# Designing a minibinder against Rpo5

The target is DNA-directed RNA polymerase subunit Rpo5 from Candidatus Lokiarchaeota.

Target sequence: MDILLHEIVPKHKILTKAETEELLKKYSIKLLNLPRIFSDDPVVEMIGARYGDVIRIIRKSGTMVKEVESYRFVMKGKRVR

Starting minibinder: SEKEKILILEKSVDLAWKLVLIQRERVRNGLKLSDKIIDIIEDLGDFLVDTLEEIKDPKKKNKIENKFEDGALLFLAVYEEYDNQ

Backbone model:
């Protein structure tokens, strides 16, 4: 079962380079200002995201509030080696 | 020392940049992405991010962060070129 199809699970999208540049410019932020997600995260593996990707996360609210967007920068991560 | 960390960071981001350019040349010559180059770029990226957190000089930190960002965007472009072949 693809967890991305579940209503309560946030939707994830891998941004293109152009979309990433647009995001950074729109919010006047730098890539390294984004919170990070690591390549061994089950969601990263499931959607096929790679090191260097930016993931858009959209969570639907049960309130009248509109959907909330957040972003993560994919890095390898410091696991026990 | 912080000066030594800054020097290492500058060399590391320059190396990462060169490796991305090598991958781009491989893709443009019809070759597959090199997994070894990807592994090195990933390790350099983790090192860069962690070490940058230790830098107190805001001007040097910002300069290196900008170079890292440019390299990361080029890396995405290389993947996109590869995926479209």
């Amino acid at each position: 079962m693809d967890i991305l199809l579940h209503e309560i699970v946030p939707k994830h999208k891998i941004l293109t380079k152009a979309e990433t540049e647009e995001l950074l410019k729109k919010y006047s932020i730098k890539l390294l200002n984004l919170p990070r997600i690591f390549s061994d995260d089950p969601v990263v593996e499931m959607i096929g995201a790679r090191y260097g990707d930016v993931i858009r996360i959209i969570r639907k609210s049960g309130t009248m509030v509109k959907e909330v967007e957040s972003y993560r920068f994919v890095m390898k991560g410091k696991r026990v080696r | 020392s912080e000066k030594e960390k800054i020097l290492i960071l500058e060399k590391s981001v320059d190396l990462a940049w060169k490796l991305v350019l090598i991958q781009r040349e491989r893709v443009r010559n019809g070759l597959k992405l090199s997994d070894k180059i990807i592994d090195i770029i990933e390790d350099l990226g983790d090192f860069l991010v962690d070490t940058l957190e230790e830098i107190k000089d805001p001007k040097k930190k910002n300069k290196i962060e900008n170079k890292f960002e440019d390299g990361a965007l080029l890396f995405l472009a290389v993947y996109e070129e590869y995926d479209n072949q």

Every structure and binding effect described here is a computer prediction, not a measurement.

## The polar contacts of helix 3

The first design makes N62E+Y79L in the starting binder, which serves as the incumbent, the best design so far. Binder N62 hydrogen-bonds to target K30, and binder Y79 rests against target R50. The pair is predicted to weaken binding greatly. No reliable bound structure emerges, so the new contacts are unknown and neither change can be singled out.

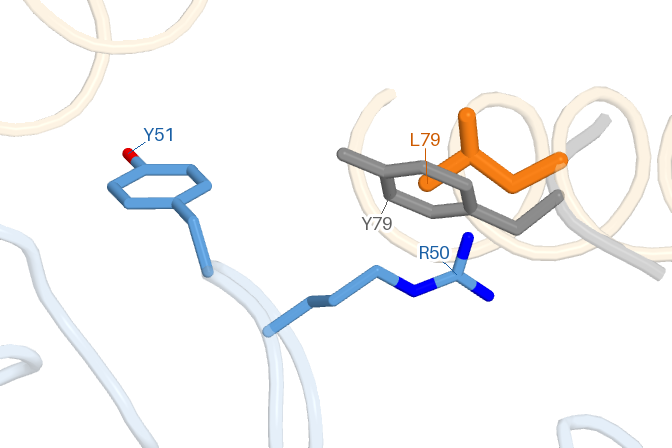
Y79L beside target R50 and Y51, with the old side chain in gray, the new one in orange and target residues in blue. The close-ups each come from a single predicted structure, whose polar contacts are dashed; the description keeps to bonds found in a majority of the models.

N62R+E80Q alters the same partner of target K30, along with binder E80, which hydrogen-bonds to the backbone of target K17. This yields a binder expected to grip far less firmly than the incumbent. Its placement is uncertain, but arginine may repel target K30, and neutral glutamine may accept the backbone hydrogen bond less well than glutamate.

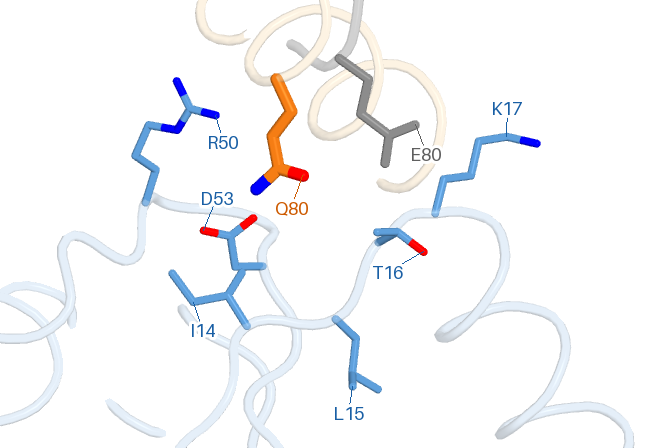
E80Q, overlaid on the incumbent's pose, near target T16, K17 and R50.

E65W replaces a binder glutamate that lies against target L32. The change is likely to be highly detrimental to binding, and it leaves no dependable model of the complex. A nearby leucine might seem to invite a hydrophobic partner, but tryptophan's rigid rings may need more room than this site offers.

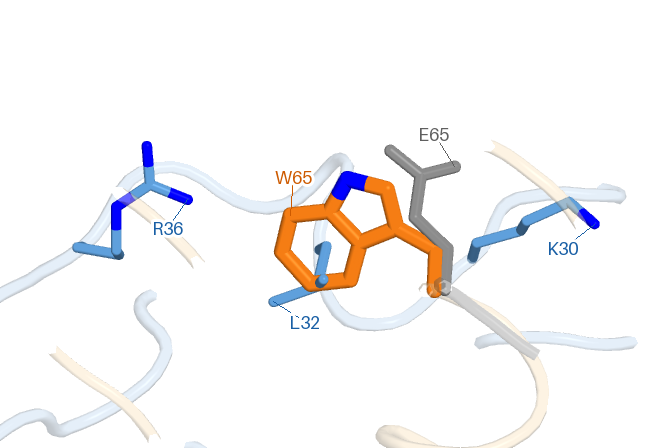
E65W, overlaid on the incumbent's pose, near target K30, L32 and R36.

## Helix 2 and the middle of helix 3

D46L changes a helix 2 aspartate that touches target K76 and G77 and hydrogen-bonds to the latter's backbone. For this binder, the change is predicted to hinder binding severely, and no clear binding arrangement remains. Leucine's side chain cannot form that bond, which the starting interface may be too marginal to spare.

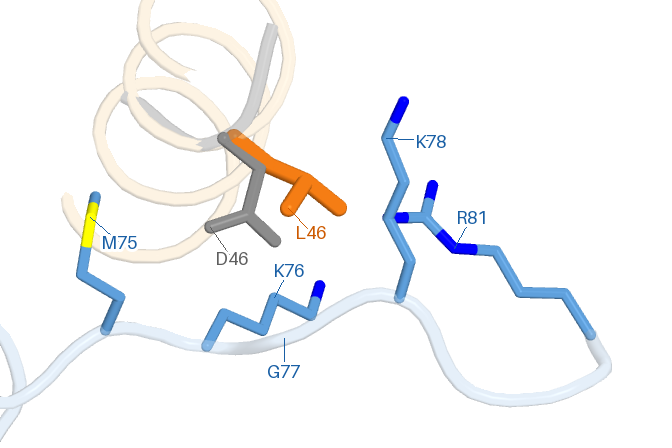
D46L, overlaid on the incumbent's pose, near target K76, G77 and K78.

I41V+A72W alters two lightly engaged binder residues: I41 grazes target Y51, and A72 just reaches target L31. The pair is computed to render the binder much less sticky toward the target. Without a trustworthy structure the cause stays open, although tryptophan could crowd the surface around target L31.

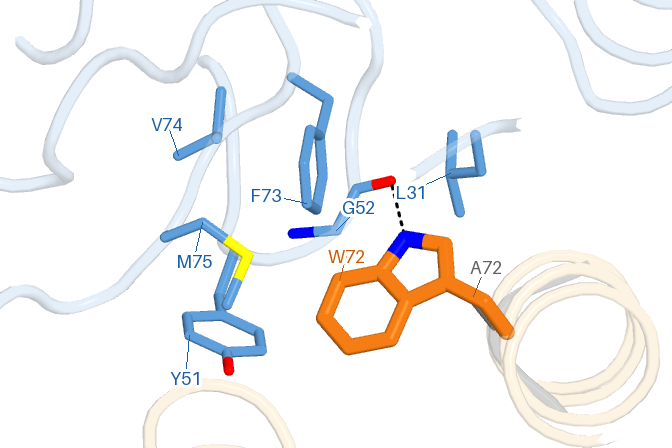
A72W with target L31, Y51, G52 and F73.

N62E+E69Q changes the binder asparagine bonded to target K30 and a glutamate that lies against target L24 and L31, hydrogen-bonding to the L31 backbone. In the computational screen, this design weakens binding sharply, and its contacts cannot be assigned. Every substitution at binder position 62 has now fared poorly, but always alongside a second change that could be responsible.

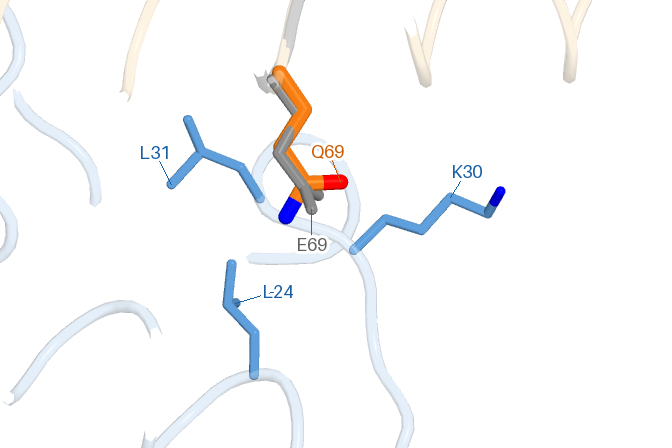
E69Q, overlaid on the incumbent's pose, near target L24, K30 and L31.

A72V adds two methyl groups to the binder alanine that just reaches target L31. It yields a binder predicted to grip more firmly, and this design becomes the incumbent.

The valine nestles against target L31, G52 and F73. It probably fills a shallow hydrophobic hollow that alanine leaves partly empty and tryptophan may overfill. The surroundings adjust too: binder V49 trades target R36 for L32, and binder L76 gains target G52, while binder E65 and L73 lose touch with target L32 and T20, respectively.

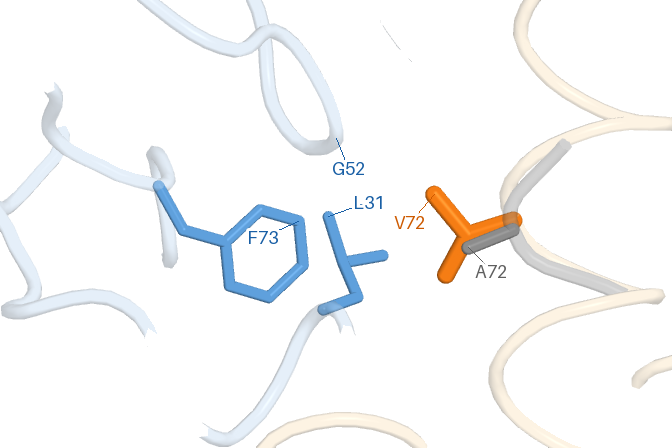
A72V with target L31, G52 and F73.

## The acidic side chains

With A72V carried forward, E42R reverses the charge of a binder residue lying against target Y51 and K76. Relative to the incumbent, it is likely to be very detrimental to binding. The model cannot place this binder reliably, but repulsion between the arginine and target K76 is a plausible cause, as is a poorer fit against target Y51.

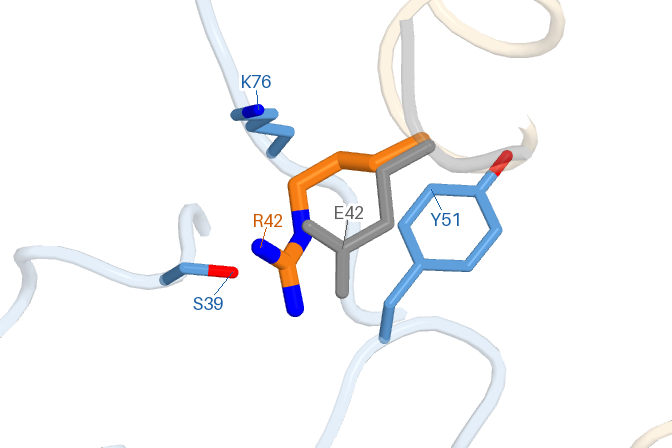
E42R, overlaid on the incumbent's pose, near target S39, Y51 and K76.

D46L now appears on the A72V background, where the binder aspartate touches target K76 and hydrogen-bonds to the backbones of target K76 and G77. For this binder, the change is predicted to be roughly binding-neutral, so the incumbent keeps D46.

The leucine gives up the hydrogen bonds and leans on target G77 and K78. Elsewhere, binder I41, V49 and E65 pick up contacts with target Y51, R36 and L32, respectively. The same change is very costly in the starting binder, which differs only at position 72. Better packing there may hold the complex together well enough for nonpolar contacts to replace the lost bonds.

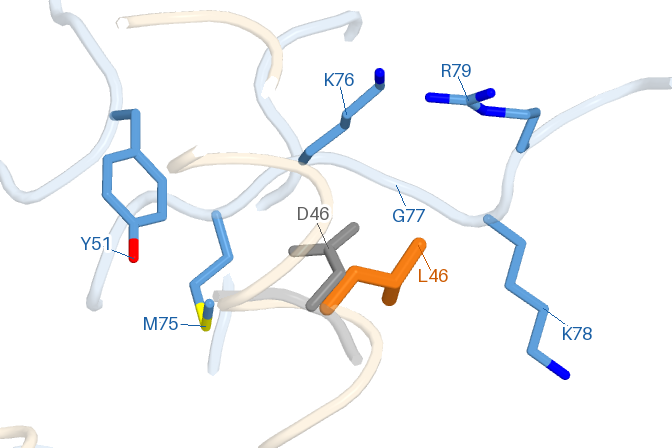
D46L with target K76, G77 and K78.

E53P+E80S replaces two binder glutamates: E53 forms a salt bridge with target R36, and E80 bonds to the backbone of target K17. The pair is modelled to render the binder far less sticky, with no well-defined complex. Proline cannot keep the salt bridge and may distort helix 2, while serine may be too short to reach the target backbone. Either could account for the loss.

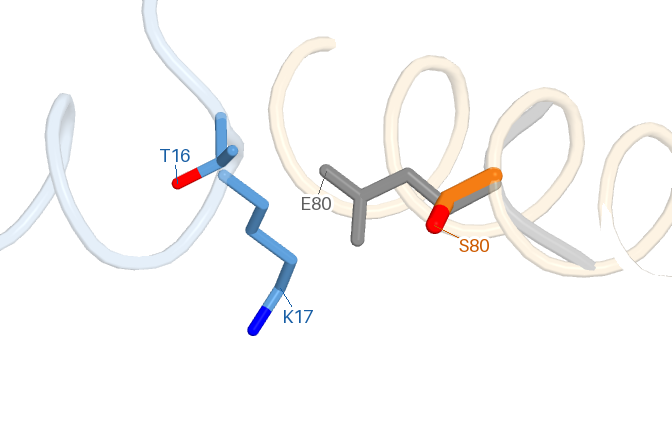
E80S, overlaid on the incumbent's pose, near target T16 and K17.

E42D keeps the negative charge beside target Y51 and K76 but shortens the binder side chain by one methylene group. The screen predicts much weaker binding and offers no dependable structure. Together with E42R, this suggests that charge alone is insufficient: glutamate's reach probably matters, and aspartate is also less favorable within a helix.

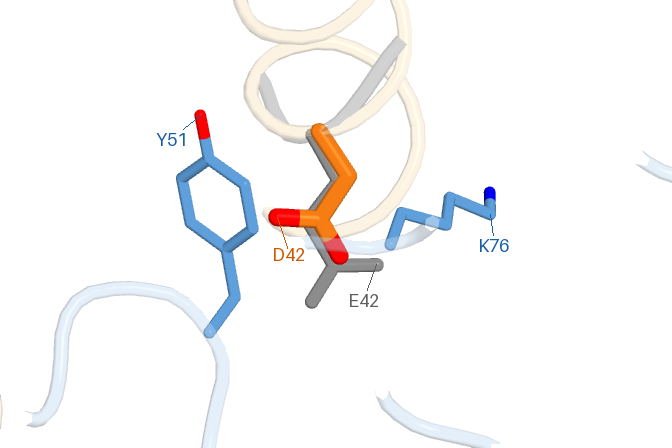
E42D, overlaid on the incumbent's pose, near target Y51 and K76.

E80Y puts an aromatic ring in place of the binder glutamate bonded to the backbone of target K17. It yields a binder expected to grip far less firmly, in an uncertain orientation. Here position 80 changes alone, so the loss can be assigned to it. A carboxylate suits an exposed backbone NH group, and a need for that pairing would also fit the designs containing E80Q and E80S.

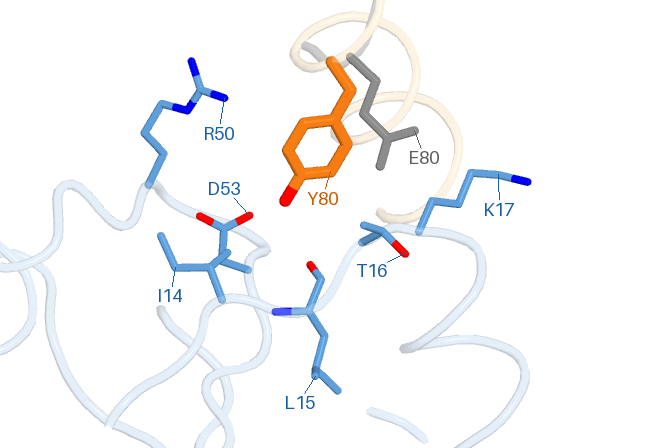
E80Y, overlaid on the incumbent's pose, near target T16, K17 and R50.

## The surface around target K17 and R50

L76Y enlarges a binder leucine that sits against target K17 and G52. Relative to the incumbent, the change is likely to be strongly detrimental to binding. Its new contacts are unresolved, but leucine already reaches the target's main chain at the glycine, so there may be little space for tyrosine.

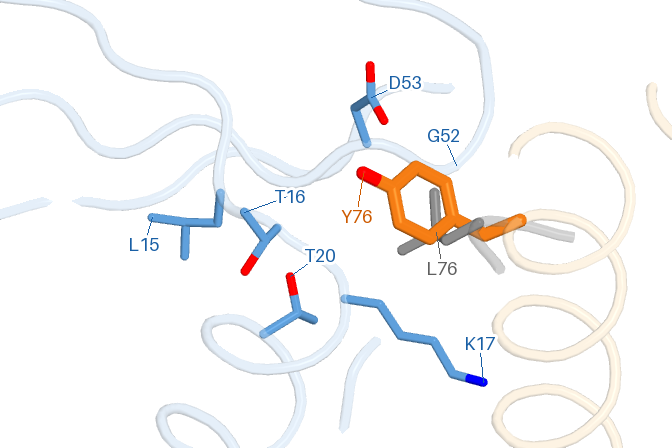
L76Y with target K17, T20, G52 and D53.

L52G+D83N alters binder L52, which only brushes target L32, and binder D83, which forms a salt bridge with target R50. For this binder, the pair is predicted to hinder binding greatly, leaving no credible bound arrangement. Asparagine lacks the charge for the salt bridge, while glycine may loosen helix 2. This design cannot separate damage to the interface from damage to the fold.

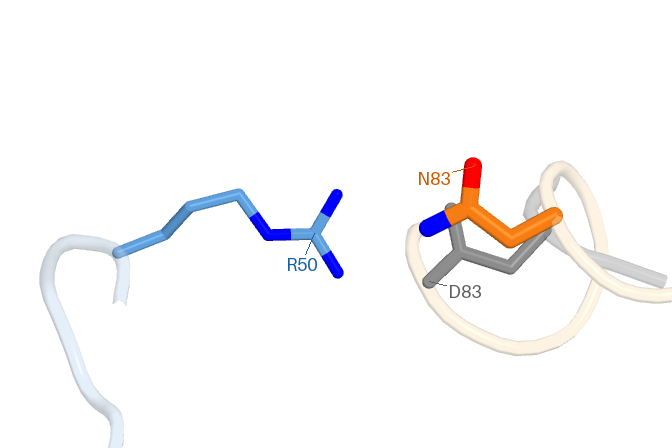
D83N, overlaid on the incumbent's pose, near target R50.

G45A+Y79L adds a methyl group where binder G45 skims target Y51 and M75, and removes the binder ring resting on target R50. The changes are computed to render the binder much less sticky, and its position on the target is unclear. Both designs containing Y79L fare poorly, hinting that leucine is ill suited to this polar site. Neither isolates it, however, and alanine could cause crowding of its own.

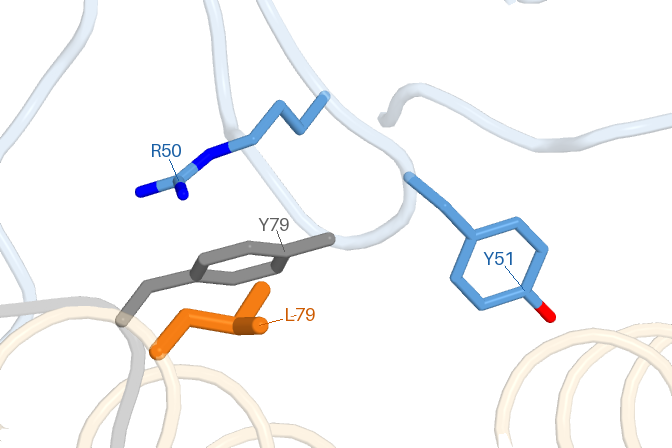
Y79L with target R50 and Y51.

L76V+A77G trims neighboring binder residues that both touch target K17, with L76 also meeting target G52. In the computational screen, the pair strengthens binding, and both changes join A72V in the incumbent.

Binder V76 keeps the contacts with target K17 and G52, while the new glycine hardly reaches target K17. Binder L73 regains its contact with target T20. Smaller side chains may let helix 3 settle more comfortably, a reading consistent with L76Y, although neither change can take the credit alone.

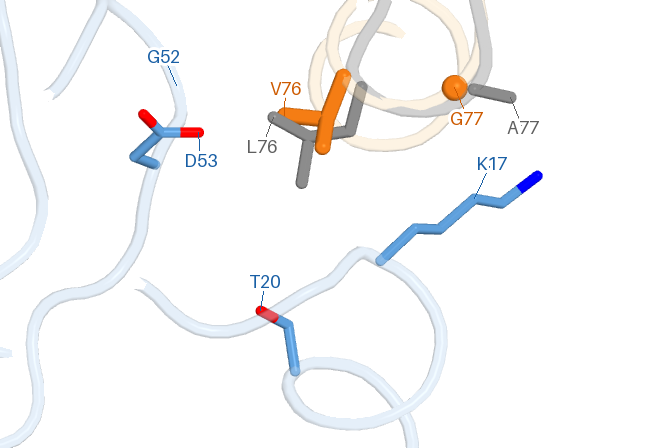
L76V+A77G with target K17, T20, G52 and D53.

Y79R places a positive charge where the binder tyrosine rests against target R50. It yields a binder predicted to grip more firmly than the incumbent, and the change is kept.

The arginine still lies along target R50, and it adds a hydrogen bond to the backbone of target Y51 and a salt bridge with target D53. These interactions, which leucine could not supply, probably outweigh both the nearby like charge and a lost contact between binder L73 and target E21. Judging the site by target R50 alone would overlook the partners that a long side chain can reach.

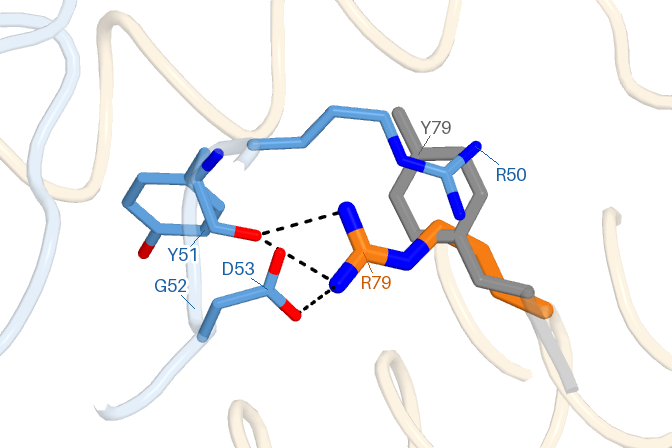
Y79R with target R50, Y51, G52 and D53.

## The interface as a whole

The best design carries A72V+L76V+A77G+Y79R and is predicted to bind far better than the starting binder.

Final sequence: SEKEKILILEKSVDLAWKLVLIQRERVRNGLKLSDKIIDIIEDLGDFLVDTLEEIKDPKKKNKIENKFEDGVLLFVGVREEYDNQ

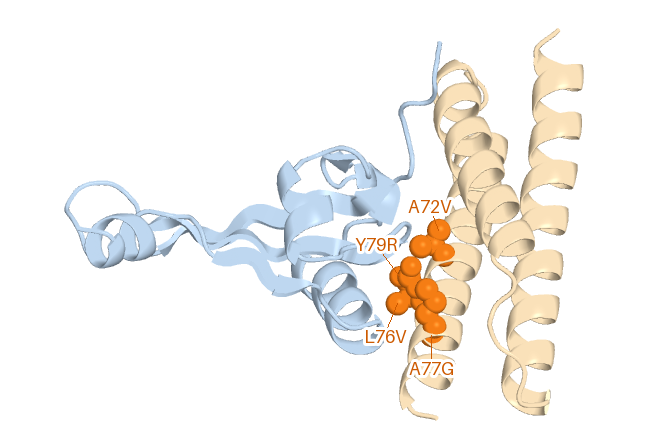
The final complex, with the target in pale blue, the binder in pale orange and side chains that differ from the start as orange spheres.

The predictions favor a binder with compact hydrophobic side chains in the middle of helix 3. Valine at position 72 fits against target L31, G52 and F73, and valine at 76, accompanied by glycine at 77, suits target K17 and G52. Binder V49, F68, L73 and F75 extend this nonpolar face, although no design varies them.

Around that center, the favored side chains are charged and long enough to meet specific partners. The clearest cases are binder E42 against target Y51 and K76, binder E80 at the backbone of target K17, and binder R79 reaching target Y51 and D53. Binder E53, N62, E69 and D83, which meet target R36, K30, L31 and R50, respectively, also appear worth keeping, though the evidence comes only from paired changes. Binder position 46 accepts either aspartate or leucine once V72 is present.

The predictions argue against large aromatic residues at binder positions 65, 76 and 80, and probably 72, and against shortening E42 or reversing its charge. More tentatively, they disfavor leucine at binder position 79 and helix-weakening residues at 52 and 53.